Substitutions in a nanobody against an Arthrobacter NUDIX domain-containing protein

Target sequence: MAASGLARFYGSVFRRRVDAAALVRDSVGAVLAVRSGDGPWALPGAVVKAGEDPRTAAARALLPVLGDRIPAGRMLVFDCAVDSAQDAGGLAFVYDGGSVPAATSGFRAAGDTVHARFLSIDACTRLLEPAEVARLAAALTALETQSVAELVDGRLIPGAPLPARPGIPAMMPQLPEVSHLLG

Starting nanobody, numbered sequentially along the chain: QVQLVESGGGLVQAGGSLRLSCAASGSTSSIVMIGWYRQAPGKQRELVAVITRGGKTKYADSVEGRSTISSDNAKNTVYLQLSSLKPEDTAVYYCNAMLLYIRGRGGANDYWGQGTQVTVSS

Structure prediction before any mutation:
Amino acid sequence: MAASGLARFYGSVFRRRVDAAALVRDSVGAVLAVRSGDGPWALPGAVVKAGEDPRTAAARALLPVLGDRIPAGRMLVFDCAVDSAQDAGGLAFVYDGGSVPAATSGFRAAGDTVHARFLSIDACTRLLEPAEVARLAAALTALETQSVAELVDGRLIPGAPLPARPGIPAMMPQLPEVSHLLG
Amino acid sequence: QVQLVESGGGLVQAGGSLRLSCAASGSTSSIVMIGWYRQAPGKQRELVAVITRGGKTKYADSVEGRSTISSDNAKNTVYLQLSSLKPEDTAVYYCNAMLLYIRGRGGANDYWGQGTQVTVSS
Repeated sequence: MAASGLARFYGSVFRRRVDAAALVRDSVGAVLAVRSGDGPWALPGAVVKAGEDPRTAAARALLPVLGDRIPAGRMLVFDCAVDSAQDAGGLAFVYDGGSVPAATSGFRAAGDTVHARFLSIDACTRLLEPAEVARLAAALTALETQSVAELVDGRLIPGAPLPARPGIPAMMPQLPEVSHLLG
Repeated sequence: QVQLVESGGGLVQAGGSLRLSCAASGSTSSIVMIGWYRQAPGKQRELVAVITRGGKTKYADSVEGRSTISSDNAKNTVYLQLSSLKPEDTAVYYCNAMLLYIRGRGGANDYWGQGTQVTVSS
């Protein structure tokens, strides 16, 4: 296969936009949100660039809002948004952005059209788009339960429970007995 | 849509100074940060300096202490002053405008200029 054949193959693979947002709280549990003009509020986020992982993109999104690049923590949410007639689908991540002291919680950017505020959870339910509210709710639960939420179109995937498996012994003196693994 | 036009590049002797300009036009109200990047032959593009709409600045280690980024918001123009130039500063310098990202809204996440060449002779 010529070199152009490999490039043609990669060009034929369906692609999805990946974006990443950060869940930043203040000292009373309000959530950092941003908006442009009269548009909807959202968690601060960015489209993932070539050569960049989603955690890095989430951290990069905080620089213009908080005045410094805040390291992003662990993943809280993965949401697979399915294509619709109005919106090409994509993959959305939410990372733990930590808590910011009240003295550093203000938006630093000038201008009438870009806004950032810490919003109460109740305000978020009214001001964010439904899909963002769903991701926010999942992220807060994942943070509290030290888990990662898997969503499709903003809906938590409960999944069917896997069949119970025999315990795998923690230690075996001679030969470990390995339980059968079924998919 | 945003258009960025860089200017101020050229040939300069080592130890000299140069001021680059990046003029933004079009739908600039959603720009939250403007940055300068540079790319030397055979190397990856790297960050040089950024300034947020609120005036917060950050610099790459390689130019800290030798550069100043500033903005004239009335003219939608950002300047990069480079001083104590070294041959390793030779590169094409690009302006980048980062827009506020809201999922579900169209448009580009950021825009790039075409670049301006800076050449530092020894």

None of these binders has been made or assayed, and all structures and effects on binding are computed predictions.

Binder Met33, in CDR1, rests against Leu63 and Pro64 of a target helix. What happens with aspartate in its place?

Result: The substitution is predicted to impair binding severely, and no reliable binding arrangement emerges. A short, charged side chain probably suits this nonpolar patch poorly.

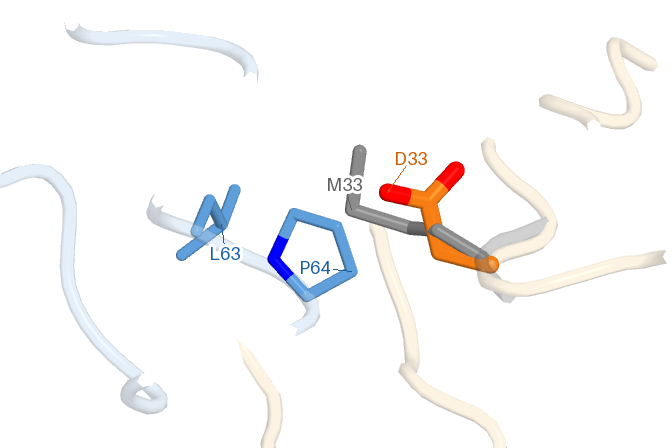
Aspartate in place of Met33, overlaid on the earlier pose, with the old side chain gray, the new one orange and target Leu63 and Pro64 blue. In every panel, a dashed line is a polar contact in that particular model; the text counts only contacts that most of the models share.

Binder Val32, also in CDR1, touches target Pro64 and Val114. How does alanine fare there?

Result: Predicted affinity decreases, and the mutant's placement is uncertain. Alanine may be too small to reach both nonpolar partners.

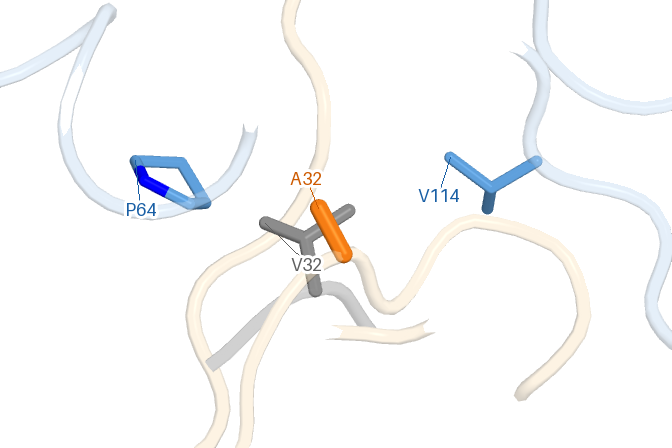
Alanine in place of Val32, with target Pro64 and Val114.

In CDR2, binder Thr52 lies against target Pro64. What does glutamine in place of Thr52 do?

Result: The predicted effect is strongly negative, with no dependable model of the complex. A longer polar side chain likely fits less well against the proline ring than compact threonine.

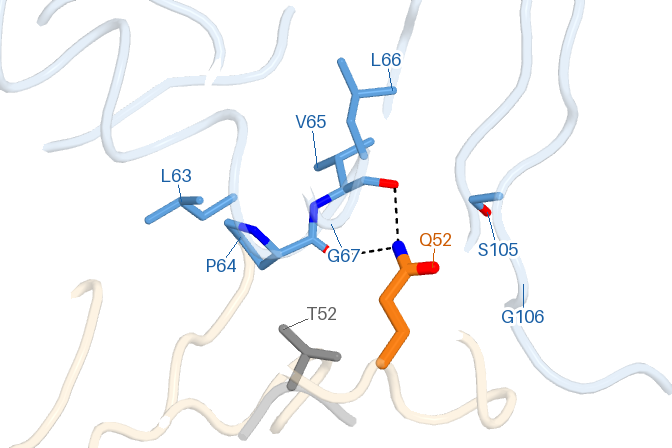
Glutamine in place of Thr52, near target Leu63, Pro64 and Gly67.

What about aspartate in place of Thr52, the same neighbor of target Pro64?

Result: This is predicted to weaken binding, though less than glutamine, and the pose is again doubtful. Both replacements lack threonine's methyl group, suggesting that nonpolar contact matters here.

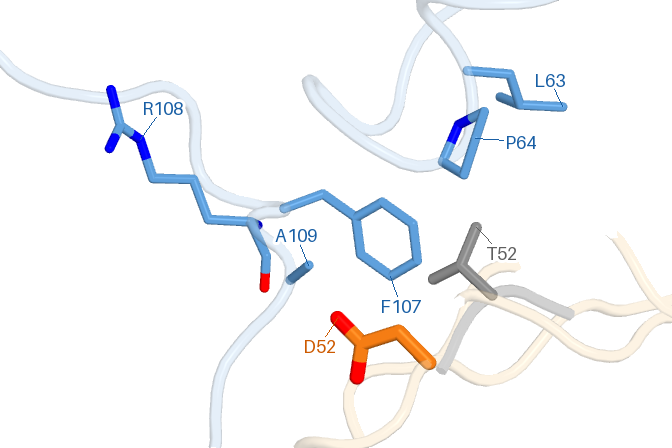
Aspartate in place of Thr52, near target Leu63, Pro64 and Arg108.

Binder Asn109, in CDR3, contacts Val47 on a target strand. What follows from glycine in its place?

Result: The substitution is computed to be unfavorable, and the binder cannot be placed with confidence. Glycine has no side chain to offer the valine and may also loosen the loop.

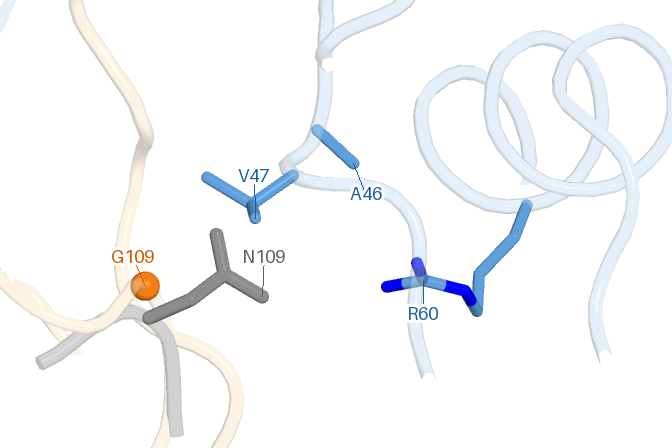
Glycine in place of Asn109, with target Ala46, Val47 and Arg60.

How does asparagine do in place of binder Met33, against target Leu63 and Pro64?

Result: Predicted affinity decreases sharply, with no trustworthy pose. Since neutral asparagine fares like aspartate, the likely problem is the loss of methionine's long, nonpolar side chain more than any added charge.

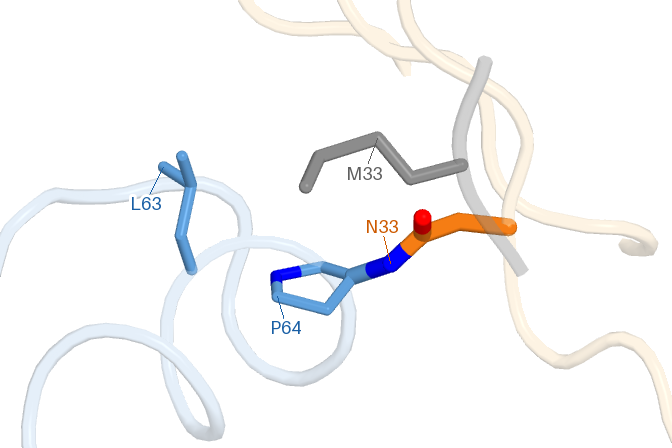
Asparagine in place of Met33, with target Leu63 and Pro64.

Binder Val32 touches target Pro64 and Val114, while binder Lys58, in CDR2, touches target Leu63 and forms a salt bridge with Asp68. Binder Arg103, in CDR3, pairs with target Asp19 and contacts Ala92, close to the positive Arg17 and Arg135. What happens with tryptophan in place of Val32, tyrosine in place of Lys58 and methionine in place of Arg103?

Result: Together they are predicted to weaken binding greatly, leaving no credible pose. Crowding at position 32 and lost charge pairs are plausible causes, but no single substitution can be blamed.

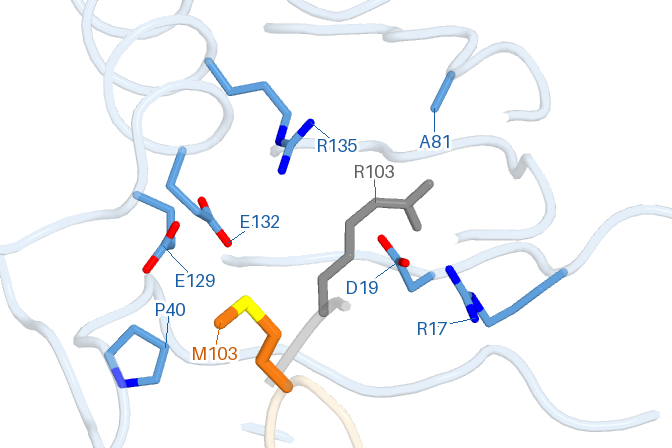
Methionine in place of Arg103, overlaid on the earlier pose, near target Arg17, Asp19 and Arg135.

Binder Gly54, in CDR2, grazes target Ala110. In CDR3, Ile102 contacts target Val34 and Ala42, and Arg105 contacts target Pro40. What is the effect of threonine in place of Gly54, serine in place of Ile102 and lysine in place of Arg105?

Result: The combination is computed to be highly unfavorable, and its position on the target is unresolved. Losing isoleucine's nonpolar bulk could contribute, though the substitutions cannot be separated.

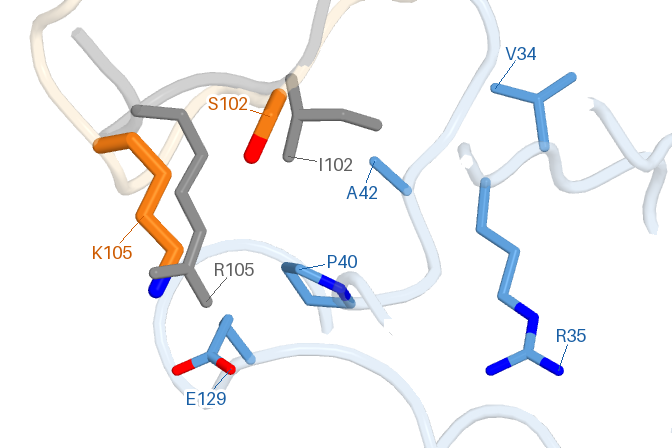
Serine in place of Ile102 and lysine in place of Arg105, near target Val34, Pro40 and Ala42.

Binder Arg103 is attracted to target Asp19 but sits near target Arg17 and Arg135. What does threonine in place of Arg103 do alone?

Result: Predicted affinity is essentially unchanged, and the starting design remains the incumbent. The mutant adopts a different pose, with Thr103 only brushing target Glu144, so it says little about whether the original pose needs arginine.

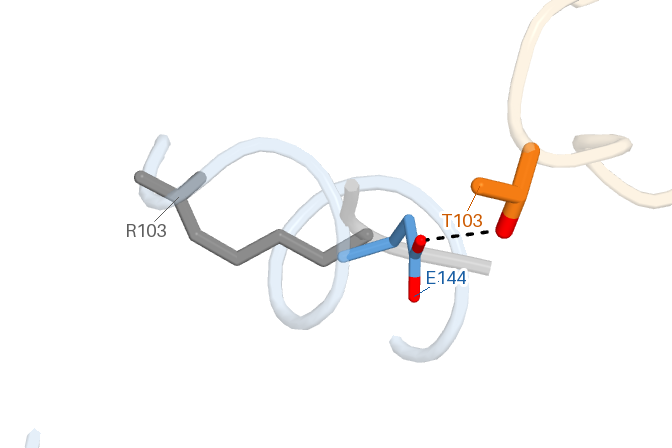
Threonine in place of Arg103, with the old binder overlaid on the new pose, near target Glu144.

Binder Gly54 makes only glancing contact with target Ala110. How does serine fare in its place?

Result: The substitution is predicted to improve binding, and this mutant becomes the incumbent. Ser54 has no consistent partner on the target, so the contacts leave the gain unexplained.

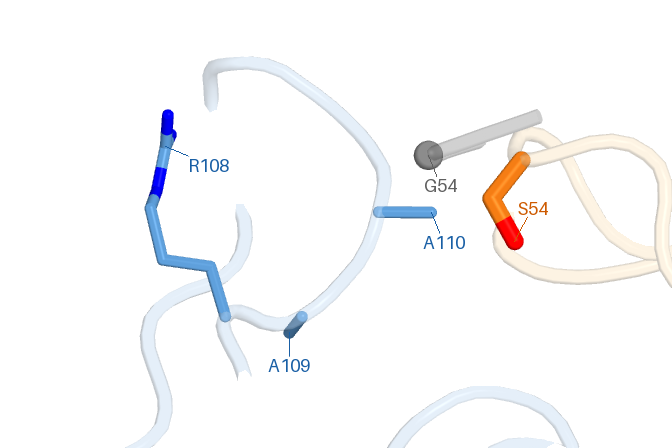
Serine in place of Gly54, near target Arg108, Ala109 and Ala110.

In the incumbent's CDR1, Ser29 skims target Thr113, and Ser30 skims target Ser36, Thr113 and Val114. Its CDR3 residue Tyr101 hydrogen-bonds to target Asp19 and lies against Gly45, Ala46 and Val47. What happens with glycine in place of Ser29, aspartate in place of Ser30 and phenylalanine in place of Tyr101?

Result: Predicted affinity increases, and all three are carried forward. The backbone of Gly29 hydrogen-bonds to target Asp112 and Thr113, and Asp30 to target Ser36 and Thr113. Phe101 loses the hydrogen bond to target Asp19 but keeps much of the packing, touches Arg17 and makes a backbone hydrogen bond with Gly45. Elsewhere, binder Arg53 pairs with target Asp112, while binder Leu100 shifts toward target Ala61. Firmer anchoring of CDR1 may help, but the credit belongs to the set.

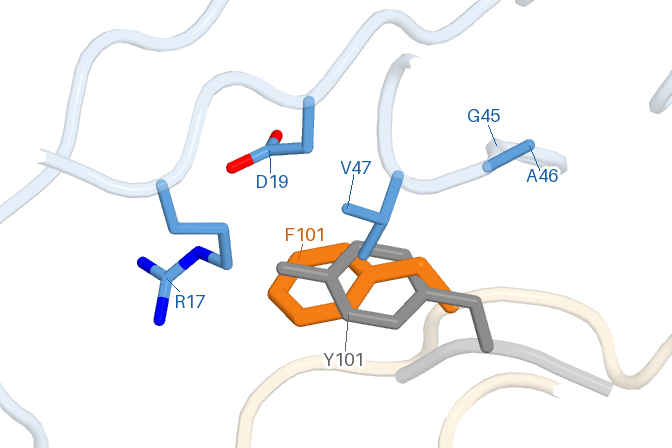
Phenylalanine in place of Tyr101, with target Arg17, Asp19, Gly45, Ala46 and Val47.

The incumbent's Arg103 forms salt bridges with target Asp19 and Asp87, still near Arg17 and Arg135. What does tryptophan in its place do?

Result: The predicted effect is strongly negative. Trp103 settles against target Ala21, Ala92, Val94, Glu132 and Arg135, but its position's salt bridges disappear, as does the one between binder Arg53 and target Asp112. The bulky ring may shift the binder enough to outweigh the new packing.

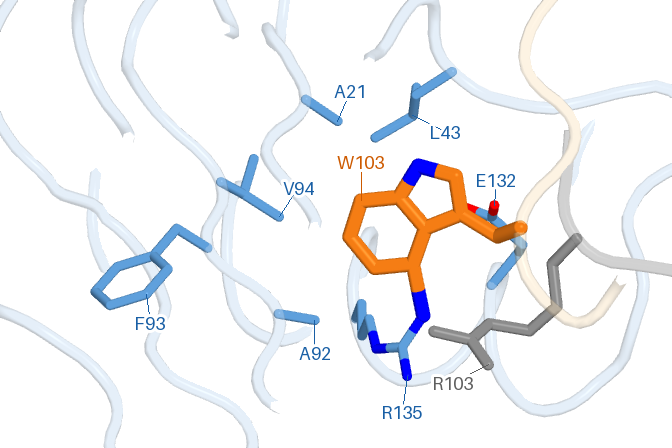
Tryptophan in place of Arg103, with target Ala21, Ala92, Val94, Glu132 and Arg135.

Binder Met98, in CDR3, leans on target Arg60 and Ala61. How does glutamate do in place of Met98?

Result: It is predicted to strengthen binding and joins the incumbent. Glu98 forms salt bridges with target Lys49 and Arg60, probably matching their positive charge as methionine cannot. Binder Leu100 returns to target Arg35, Ser36 and Val114, while binder Phe101 loses its Arg17 contact and its backbone bond to Gly45.

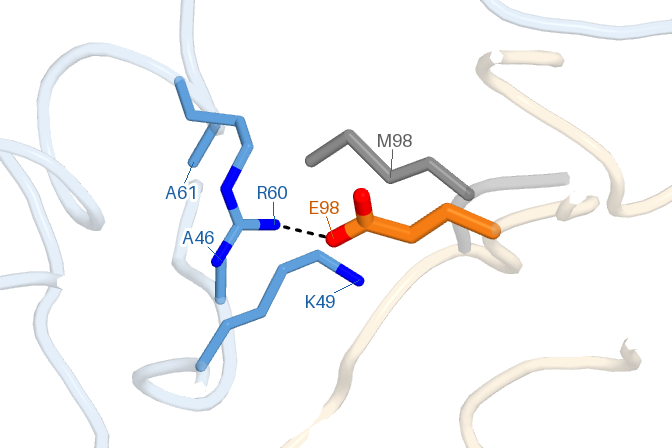
Glutamate in place of Met98, with target Lys49, Arg60 and Ala61.

Nearby in CDR3, binder Asn96 makes slight contact with target Lys49. What follows from glutamate in place of Asn96?

Result: The predicted effect is about neutral, so the incumbent keeps asparagine. Glu96 does pair with target Lys49, but that lysine already has binder Glu98 as a partner, so another acid may add little.

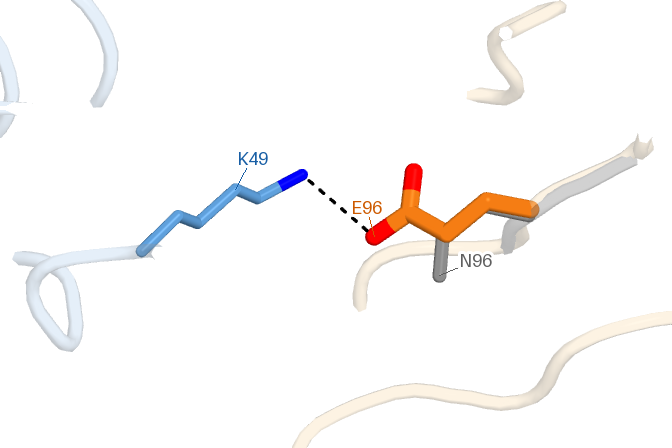
Glutamate in place of Asn96, with target Lys49.

Binder Glu98 pairs with target Lys49 and Arg60. What happens with tryptophan in its place?

Result: This is predicted to impair binding heavily, and no convincing pose remains. Uncharged methionine was tolerated here, so the ring's bulk probably adds to the cost of losing the charge.

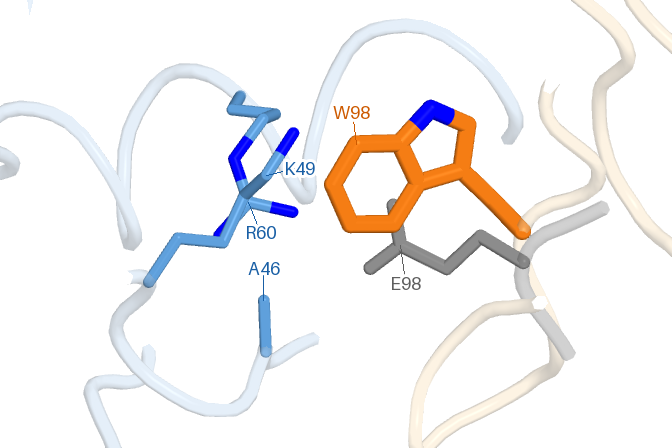
Tryptophan in place of Glu98, with target Ala46, Lys49 and Arg60.

Binder Lys56, in CDR2, touches Gly67 in a target loop. What does aspartate in place of Lys56 do?

Result: The substitution is computed to be favorable and is kept. Asp56 still touches target Gly67, adds Leu63 and forms a salt bridge with Arg108, the likely source of the gain. Binder Asp30 also trades its hydrogen bond to target Ser36 for bonds to the backbone of Asp112 and Thr113.

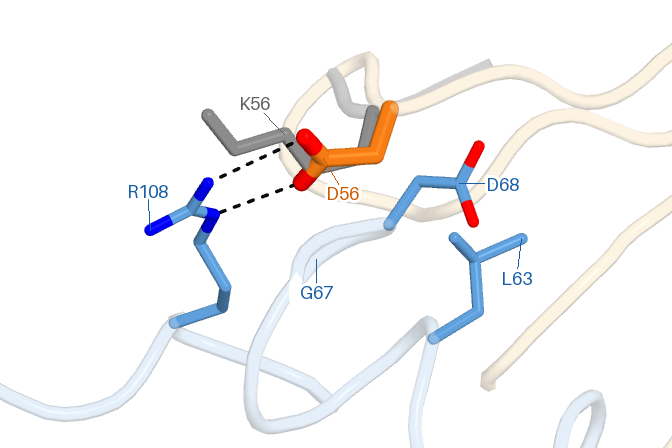
Aspartate in place of Lys56, with target Leu63, Gly67, Asp68 and Arg108.

This mutant is the best overall, with a confidently modelled interface and predicted binding far stronger than at the start. It carries Gly29, Asp30, Ser54, Asp56, Glu98 and Phe101, and its Ser54 now contacts target Arg108 and hydrogen-bonds to the backbone of Ala109.

Final sequence: QVQLVESGGGLVQAGGSLRLSCAASGSTGDIVMIGWYRQAPGKQRELVAVITRSGDTKYADSVEGRSTISSDNAKNTVYLQLSSLKPEDTAVYYCNAELLFIRGRGGANDYWGQGTQVTVSS

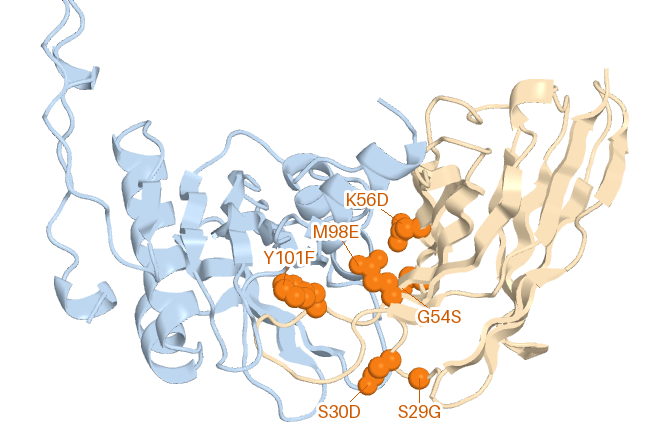
The final complex, with the target pale blue, the binder pale orange and side chains that differ from the start as orange spheres.

The predictions favor nonpolar cover for target Leu63 and Pro64, supplied by binder Val32, Met33 and Thr52. They also favor acids facing the target's positive residues: binder Glu98 by Arg60 and Lys49, and binder Asp56 by Arg108. Serine is preferred to glycine at binder position 54. Gly29 and Asp30, which hydrogen-bond to the target's Asp112 and Thr113 loop, are supported only as a set with Phe101.

In the final model, binder Leu100, Phe101 and Ile102 provide nonpolar packing around target Val34, Ala42 and Val47. Binder Arg53, Lys58, Arg103 and Asp110 pair with target Asp112, Asp68, Asp19 and Lys49, respectively, though their individual worth is not established.

The predictions argue against short polar residues at binder position 33, alanine at 32, glutamine or aspartate at 52, glycine at 109 and tryptophan at 98 or 103. An extra acid at 96, beside an already paired target lysine, brings no clear predicted benefit.